The binder covers a patch of the LamD-like capsid decoration protein from Zierdtviridae formed mainly by a strand near the C-terminus, its flanking loops and a short neighbouring strand. Nonpolar and aromatic side chains fill the middle of this surface, with charged and polar ones on either side.

Target sequence: MAGLTPTRTNNQNVRDHTWLASREGVENARSITLHYASLNAAGTHKLENWVRGGTPLGEITTAGATKGQLGLYDPTATDGRQKHAGFLLDSVQLSDPVTGQANTPITGALHQRGQVLVNRLPVAFDASDADVSPYFIYRTQ

Starting minibinder, 66 residues: SNLYYSEEEIEYLLRVLEEYIERYGADKDLREFQKEAEERVDNMTPREFYDFYLNWLLRKMAEKDQ

The two are predicted to dock like this:
Amino acid sequence: MAGLTPTRTNNQNVRDHTWLASREGVENARSITLHYASLNAAGTHKLENWVRGGTPLGEITTAGATKGQLGLYDPTATDGRQKHAGFLLDSVQLSDPVTGQANTPITGALHQRGQVLVNRLPVAFDASDADVSPYFIYRTQ
Amino acid sequence: SNLYYSEEEIEYLLRVLEEYIERYGADKDLREFQKEAEERVDNMTPREFYDFYLNWLLRKMAEKDQ
Repeated sequence: MAGLTPTRTNNQNVRDHTWLASREGVENARSITLHYASLNAAGTHKLENWVRGGTPLGEITTAGATKGQLGLYDPTATDGRQKHAGFLLDSVQLSDPVTGQANTPITGALHQRGQVLVNRLPVAFDASDADVSPYFIYRTQ
Repeated sequence: SNLYYSEEEIEYLLRVLEEYIERYGADKDLREFQKEAEERVDNMTPREFYDFYLNWLLRKMAEKDQ
């Protein structure tokens, strides 16, 4: 497999990366477990059974089975997801398209530092909110 | 083109930002600056924005270090 570049036949993966203004931080992305329930909610962050790269994430801090999982950033949440931790680096499949079953545990990569093109994110994102991560440089172009 | 900053320059800027946060946290000064930077980015070349951001960080850190 050395020397083979994975074919990116899914245009969503290619276009989802357009939200990165530069490649800094990509090689240092943190491996994470995704929180199914919050990410499965309807919204522009989803395309069918996939969550799109660039989706802003927050870490669940409340005690329980989901503590430490990264779910949908939500400034109105009280379970820890109200604090922006970073962005999902690559699109991830939430459930099996044939059976409909959730793919738990769901593994993804958390982009934690770099430059982000705010207007290319899959959701509206207010970079001026006090709870957004200060480790990014946010740009419009 | 030549108006863009290099990968090494961006890495340096992000490292300085991280150092600021390690020393002083994401304090009011930083948050106000980041808001100003977001408002001004479209009115600057990439090189001007880099210099603006980096120079602010270095000057502010020097002020805080006494």

All structures and effects described here are predictions from a structural model, plausible but untested by experiment.

At the start, the binder's first helix lies across target P134, Y135 and I137 and forms salt bridges with target R113. Its second helix reaches the target loop around A130 and the strand at Y138, while its third brings two aromatic rings against target I137. Each mutant is compared with the parent, meaning the best design so far.

## L17->Y

Under L17->Y, predicted affinity for the target drops sharply. Binder L17, in helix 1, rests against target Y135, whereas the tyrosine mutant cannot be placed reliably on the target. A larger ring with a polar tip may not fit here. The starting design remains the parent.

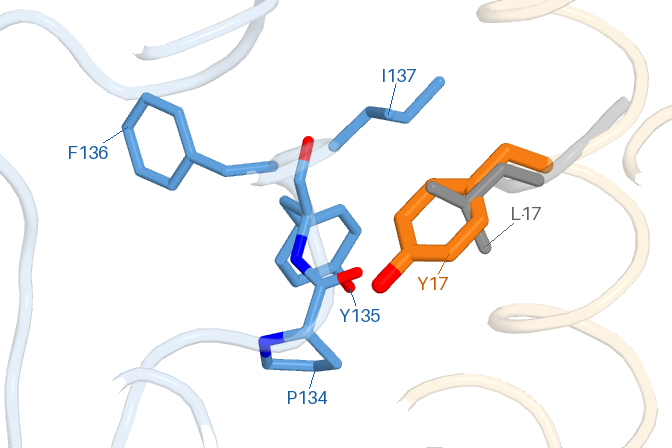
L17->Y laid onto the parent's pose, with the old side chain in gray, the new one in orange and target P134 to I137 in blue. Each close-up shows one of several predicted models, with close polar atoms joined by dashes; the text counts only contacts that most of the models share.

## I10->G

The I10->G mutant, modelled in complex with the target, is seemingly a stronger binder. Isoleucine in helix 1 presses against target E24 and Q115, which glycine only grazes. A close approach between binder E11 and target E24, both negative, also disappears, so removing the side chain may ease crowding or repulsion. This mutant becomes the parent.

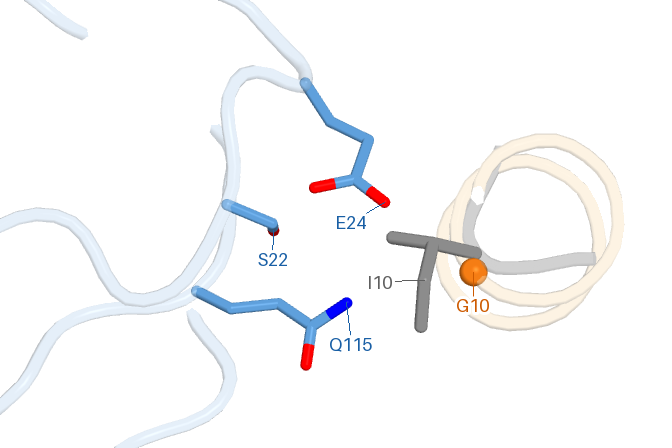
I10->G beside target S22, E24 and Q115.

## R31->F

The R31->F mutant is predicted to bind about as well as the parent. Arginine in helix 2 hydrogen-bonds to the target backbone at A130 and V132 and touches target P134; phenylalanine simply leans on target A130. New contacts may compensate, as binder Q34 settles against target P134 and binder E38 hydrogen-bonds to the backbone of target S128. The parent keeps R31.

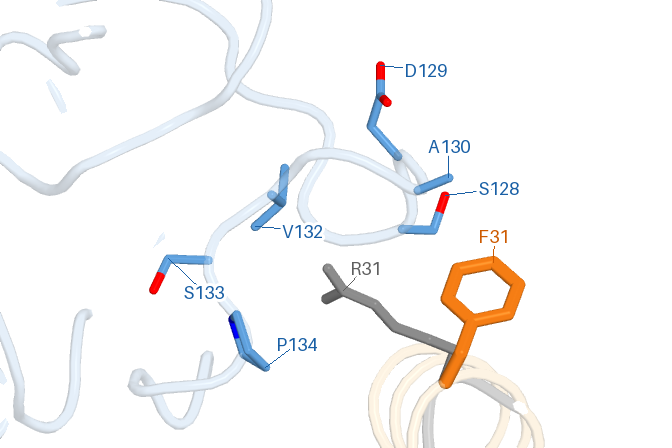
R31->F by the target loop containing A130, V132 and P134.

## Y53->V

Think of Y53->V as a downgrade to predicted binding. The tyrosine in helix 3 lies against target I137, while valine, probably too short to reach, makes no lasting contact with the target. The edit is dropped.

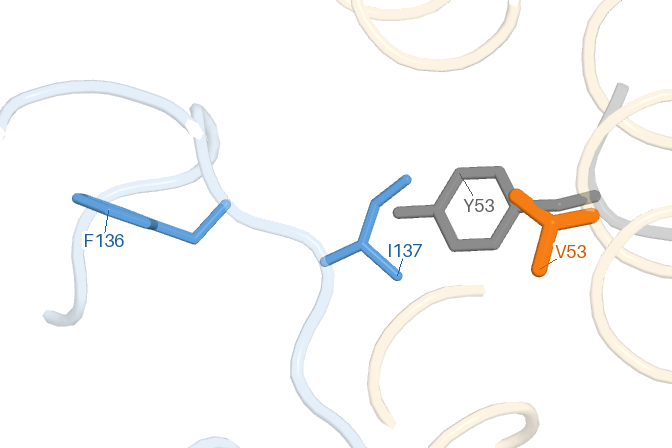
Y53->V near target F136 and I137.

## M44->H

Under M44->H, computed affinity falls steeply. Binder M44, in the loop before helix 3, only brushes target Q141, and histidine finds no steady partner. Yet the binder shifts on the target: among other changes, binder L17 leaves target Y135 and binder R31 loses its hydrogen bond to target A130. Methionine may help hold the binder's own helices in place, and it stays.

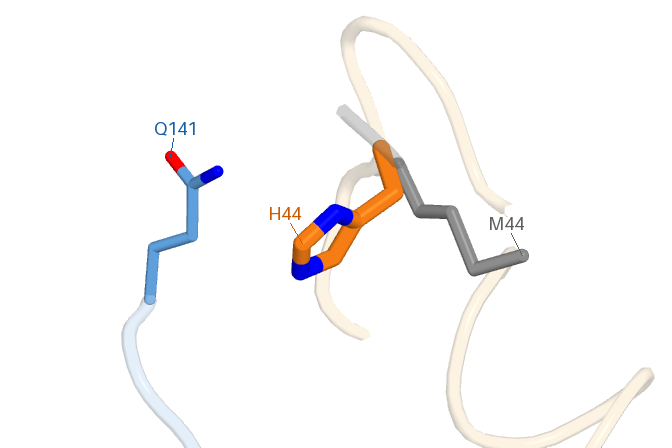
M44->H near target Q141, with the old binder laid onto the new pose.

## E11->I

Modelled on the target, the E11->I mutant seems no different as a binder. This helix 1 position trades a salt bridge with target R113 for packing and a backbone hydrogen bond with target E24. Binder L17 and E18 come off target Y135, while binder Y5, L17 and Q34 gain packing elsewhere. The gains and losses apparently cancel, and E11 is retained.

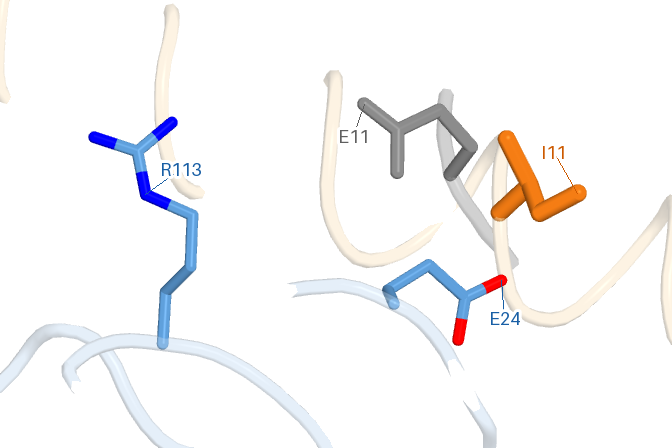
E11->I with target E24 and R113.

## Y53->I

The Y53->I mutant is expected to be a far worse binder than the parent. Isoleucine still reaches target I137 from helix 3, as tyrosine does, so the contacts do not explain the loss. Together with the valine result, it suggests that a branched aliphatic side chain is a poor substitute for this ring. Y53 stays.

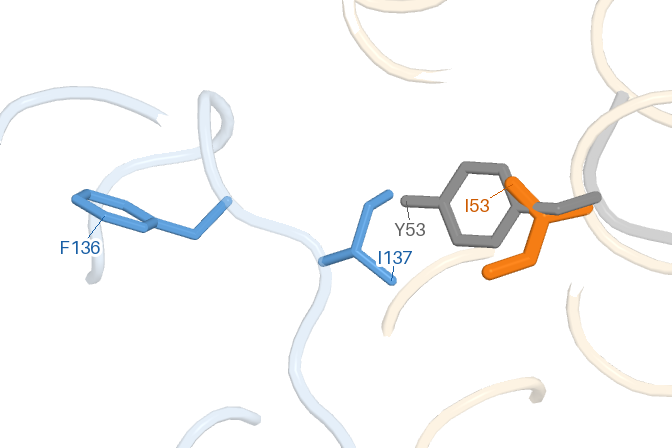
Y53->I near target F136 and I137.

## P46->L

Think of P46->L as an upgrade to modelled binding. Proline, early in helix 3, only skims target R139, and leucine is in similarly faint contact with target R139 and Q141. So small a change says little about the cause, though leucine may suit the local backbone better. L46 is carried forward.

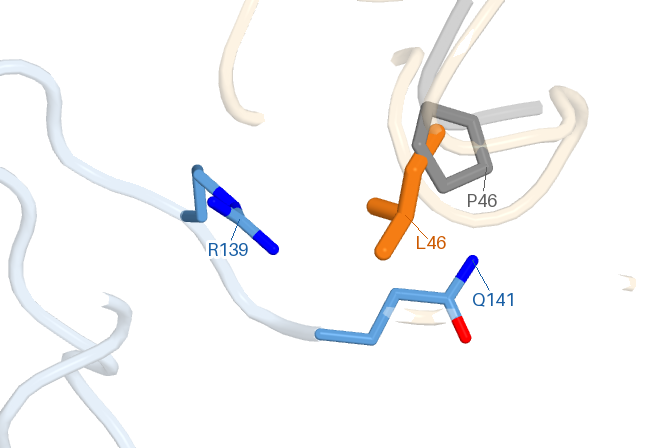
P46->L beside target R139 and Q141.

## L46->R

Under L46->R, predicted affinity goes down. In place of leucine's light touch, helix 3 now brings a positive charge close to target R139. The repulsion probably outweighs a new backbone hydrogen bond between binder M44 and target Q141. The parent keeps L46.

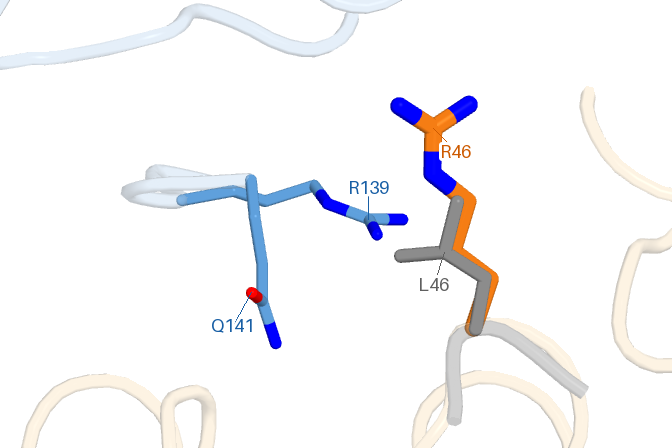
L46->R beside target R139 and Q141.

## I21->W

The I21->W mutant, modelled with the target, appears to be a much weaker binder. Isoleucine in helix 1 sits against target P134 and Y135; with tryptophan, no dependable arrangement of the complex emerges. As at binder position 17, a large ring may exceed the available room. The edit is not kept.

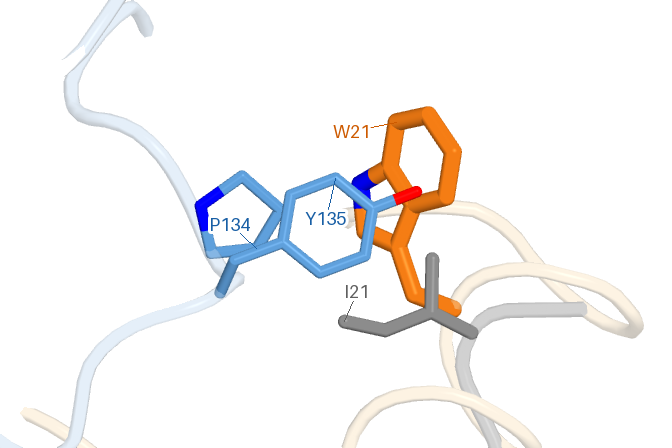
I21->W with target P134 and Y135.

## Y4->L/E38->F

The Y4->L/E38->F mutant is predicted to be a better binder than the parent. Binder position 4, in the opening loop, has no steady target contact with either residue. In helix 2, glutamate touches target V118 and Y138, and phenylalanine extends this to target A127, R139 and T140. Binder Q34 and L46 also gain packing, on target P134 and Q141 respectively. The ring's broad nonpolar face is a plausible contributor, but this mutant cannot separate the two edits. Both are carried forward.

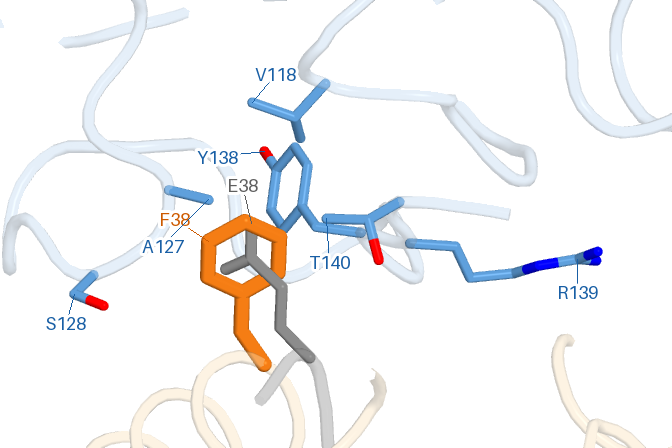
E38->F among target V118, A127, Y138, R139 and T140.

## F38->A

Think of F38->A as a step down in expected binding. Alanine gives up the ring's broad footing and only grazes target Y138 and T140. Since binder L4 is unchanged, this supports a contribution from the phenylalanine itself, without settling whether L4 helps. F38 stays.

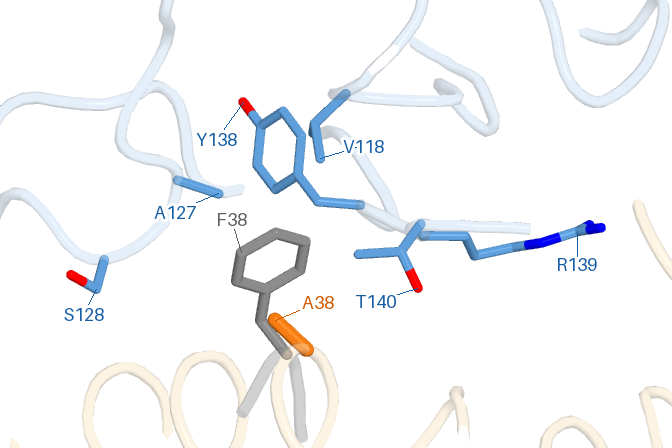
F38->A among target V118, A127, Y138, R139 and T140.

## G10->M/L46->D

Under G10->M/L46->D, computed affinity declines. Methionine restores bulk in helix 1 against target E24 and Q115. Aspartate in helix 3 swaps leucine's packing against target R139 and Q141 for a salt bridge to that arginine, and binder V41 loses contact with target T140. Either edit could be responsible, and the new charge pair does not rescue the combination. Neither is kept.

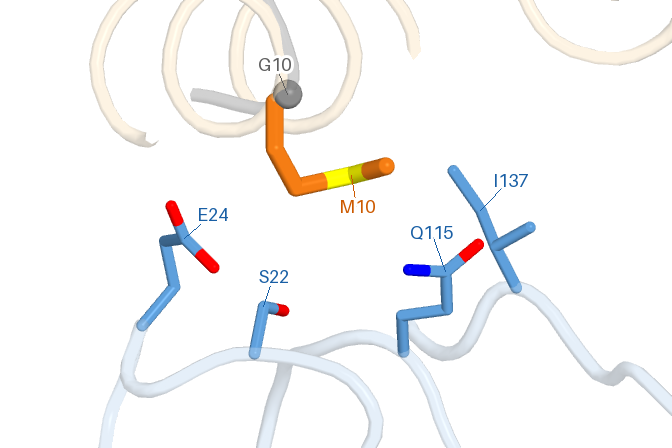
G10->M with target S22, E24, Q115 and I137.

## R40->K

In the modelled complex, the R40->K mutant seems to bind much like the parent. Neither side chain at this helix 2 position steadily engages the target, and the positive charge is preserved, which probably explains the lack of effect. The parent is unchanged.

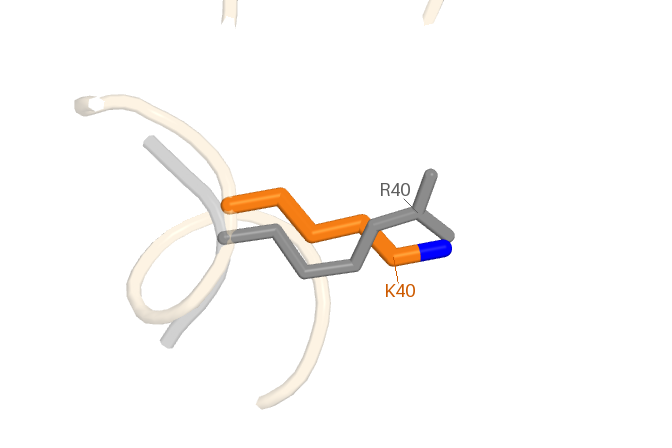
R40->K, with no target residue close enough to be drawn.

## R31->I

The R31->I mutant is predicted to be about as good a binder as the parent. Like phenylalanine, isoleucine rests on target A130 and gives up arginine's hydrogen bonds from helix 2 to the target backbone. Binder L46 also comes away from target Q141. Two tolerated nonpolar replacements suggest that those hydrogen bonds are dispensable, although R31 remains.

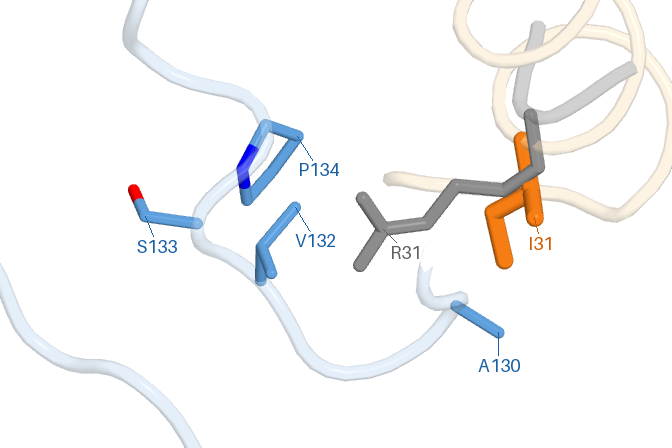
R31->I by target A130, V132, S133 and P134.

## R15->Q/E18->D

Think of R15->Q/E18->D as a downgrade to computed binding. In helix 1, glutamine removes a positive charge near target R113, which should in principle help. Aspartate keeps glutamate's salt bridge to that arginine but, being one carbon shorter, no longer lies against target R113 and Y135. Binder L14, V41 and L46 lose some packing too. The looser fit may outweigh the relief from repulsion, though neither edit is tested alone. Both are dropped.

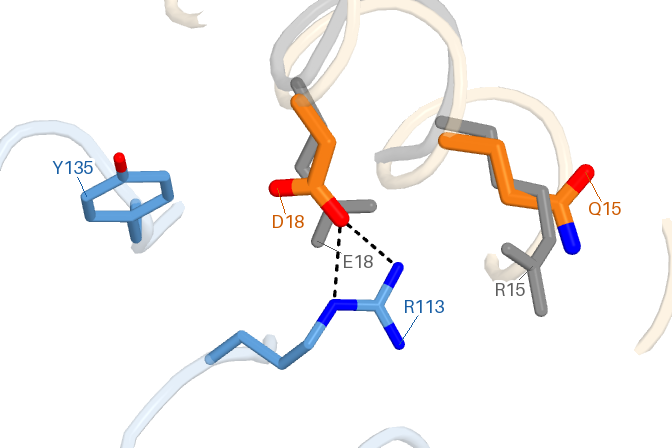
R15->Q/E18->D with target R113 and Y135.

## D42->G

Under D42->G, predicted affinity holds roughly steady. Aspartate, in the loop after helix 2, hydrogen-bonds to target T140, while glycine merely brushes target T140 and Q141. The bond may be worth little because water can satisfy the same groups. The parent keeps D42.

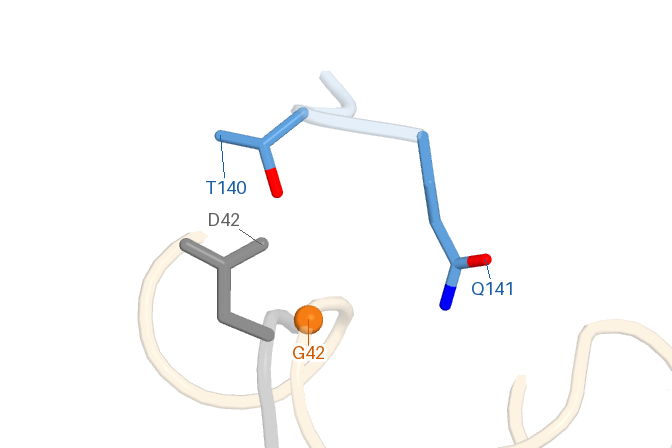
D42->G near target T140 and Q141.

## L17->I

The L17->I mutant, modelled in the complex, is seemingly neither stronger nor weaker. This helix 1 side chain moves from target Y135 to target I137, which binder Y53 no longer rests against. Isoleucine matches leucine in size and nonpolar character, which may be why it is tolerated where tyrosine is not. L17 is retained.

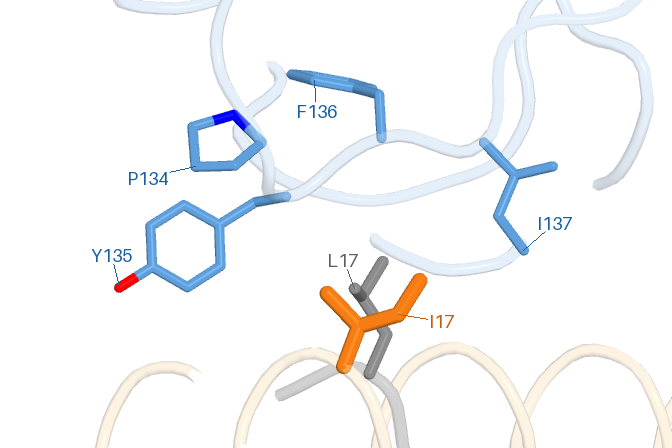
L17->I with target P134, Y135, F136 and I137.

## What the target favors

The best design of the series carries Y4->L/I10->G/E38->F/P46->L. It is predicted to bind far better than the start, and its interface is modelled with confidence.

Final sequence: SNLLYSEEEGEYLLRVLEEYIERYGADKDLREFQKEAFERVDNMTLREFYDFYLNWLLRKMAEKDQ

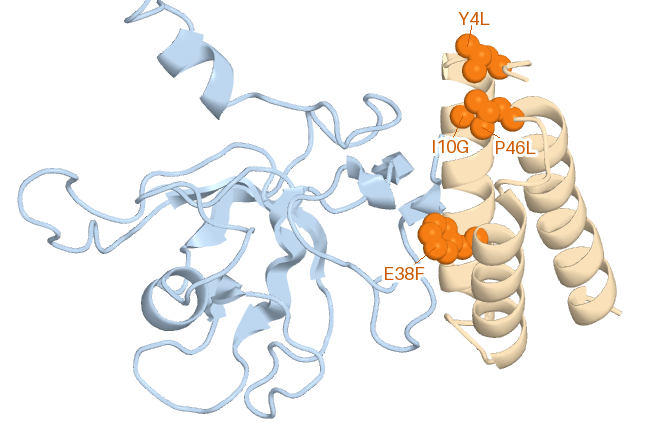
The whole final complex, with the target in pale blue, the binder in pale orange and the side chains that differ from the start as orange spheres.

The predictions favor a nonpolar centre, with binder L13, L14, L17, I21, F49 and Y53 covering target P134, Y135 and I137. Medium aliphatic side chains suit binder positions 17 and 21, and tyrosine is preferred at 53, perhaps for reasons beyond its target contact. Around this centre, the favored binder has phenylalanine at 38 against target Y138 and its neighbours, leucine at 46, glycine at 10 and methionine at 44. Binder E18 pairs with target R113, and binder Y5 hydrogen-bonds to target Q115 and R139, but their individual worth is untested, as is that of binder L13, L14 and F49.

Binder positions 11, 31, 40 and 42 tolerate the replacements tried, even where a salt bridge or hydrogen bond is lost. The predictions argue against large rings at binder positions 17 and 21, valine or isoleucine at 53, alanine at 38, histidine at 44, and a positive charge at 46 facing target R139.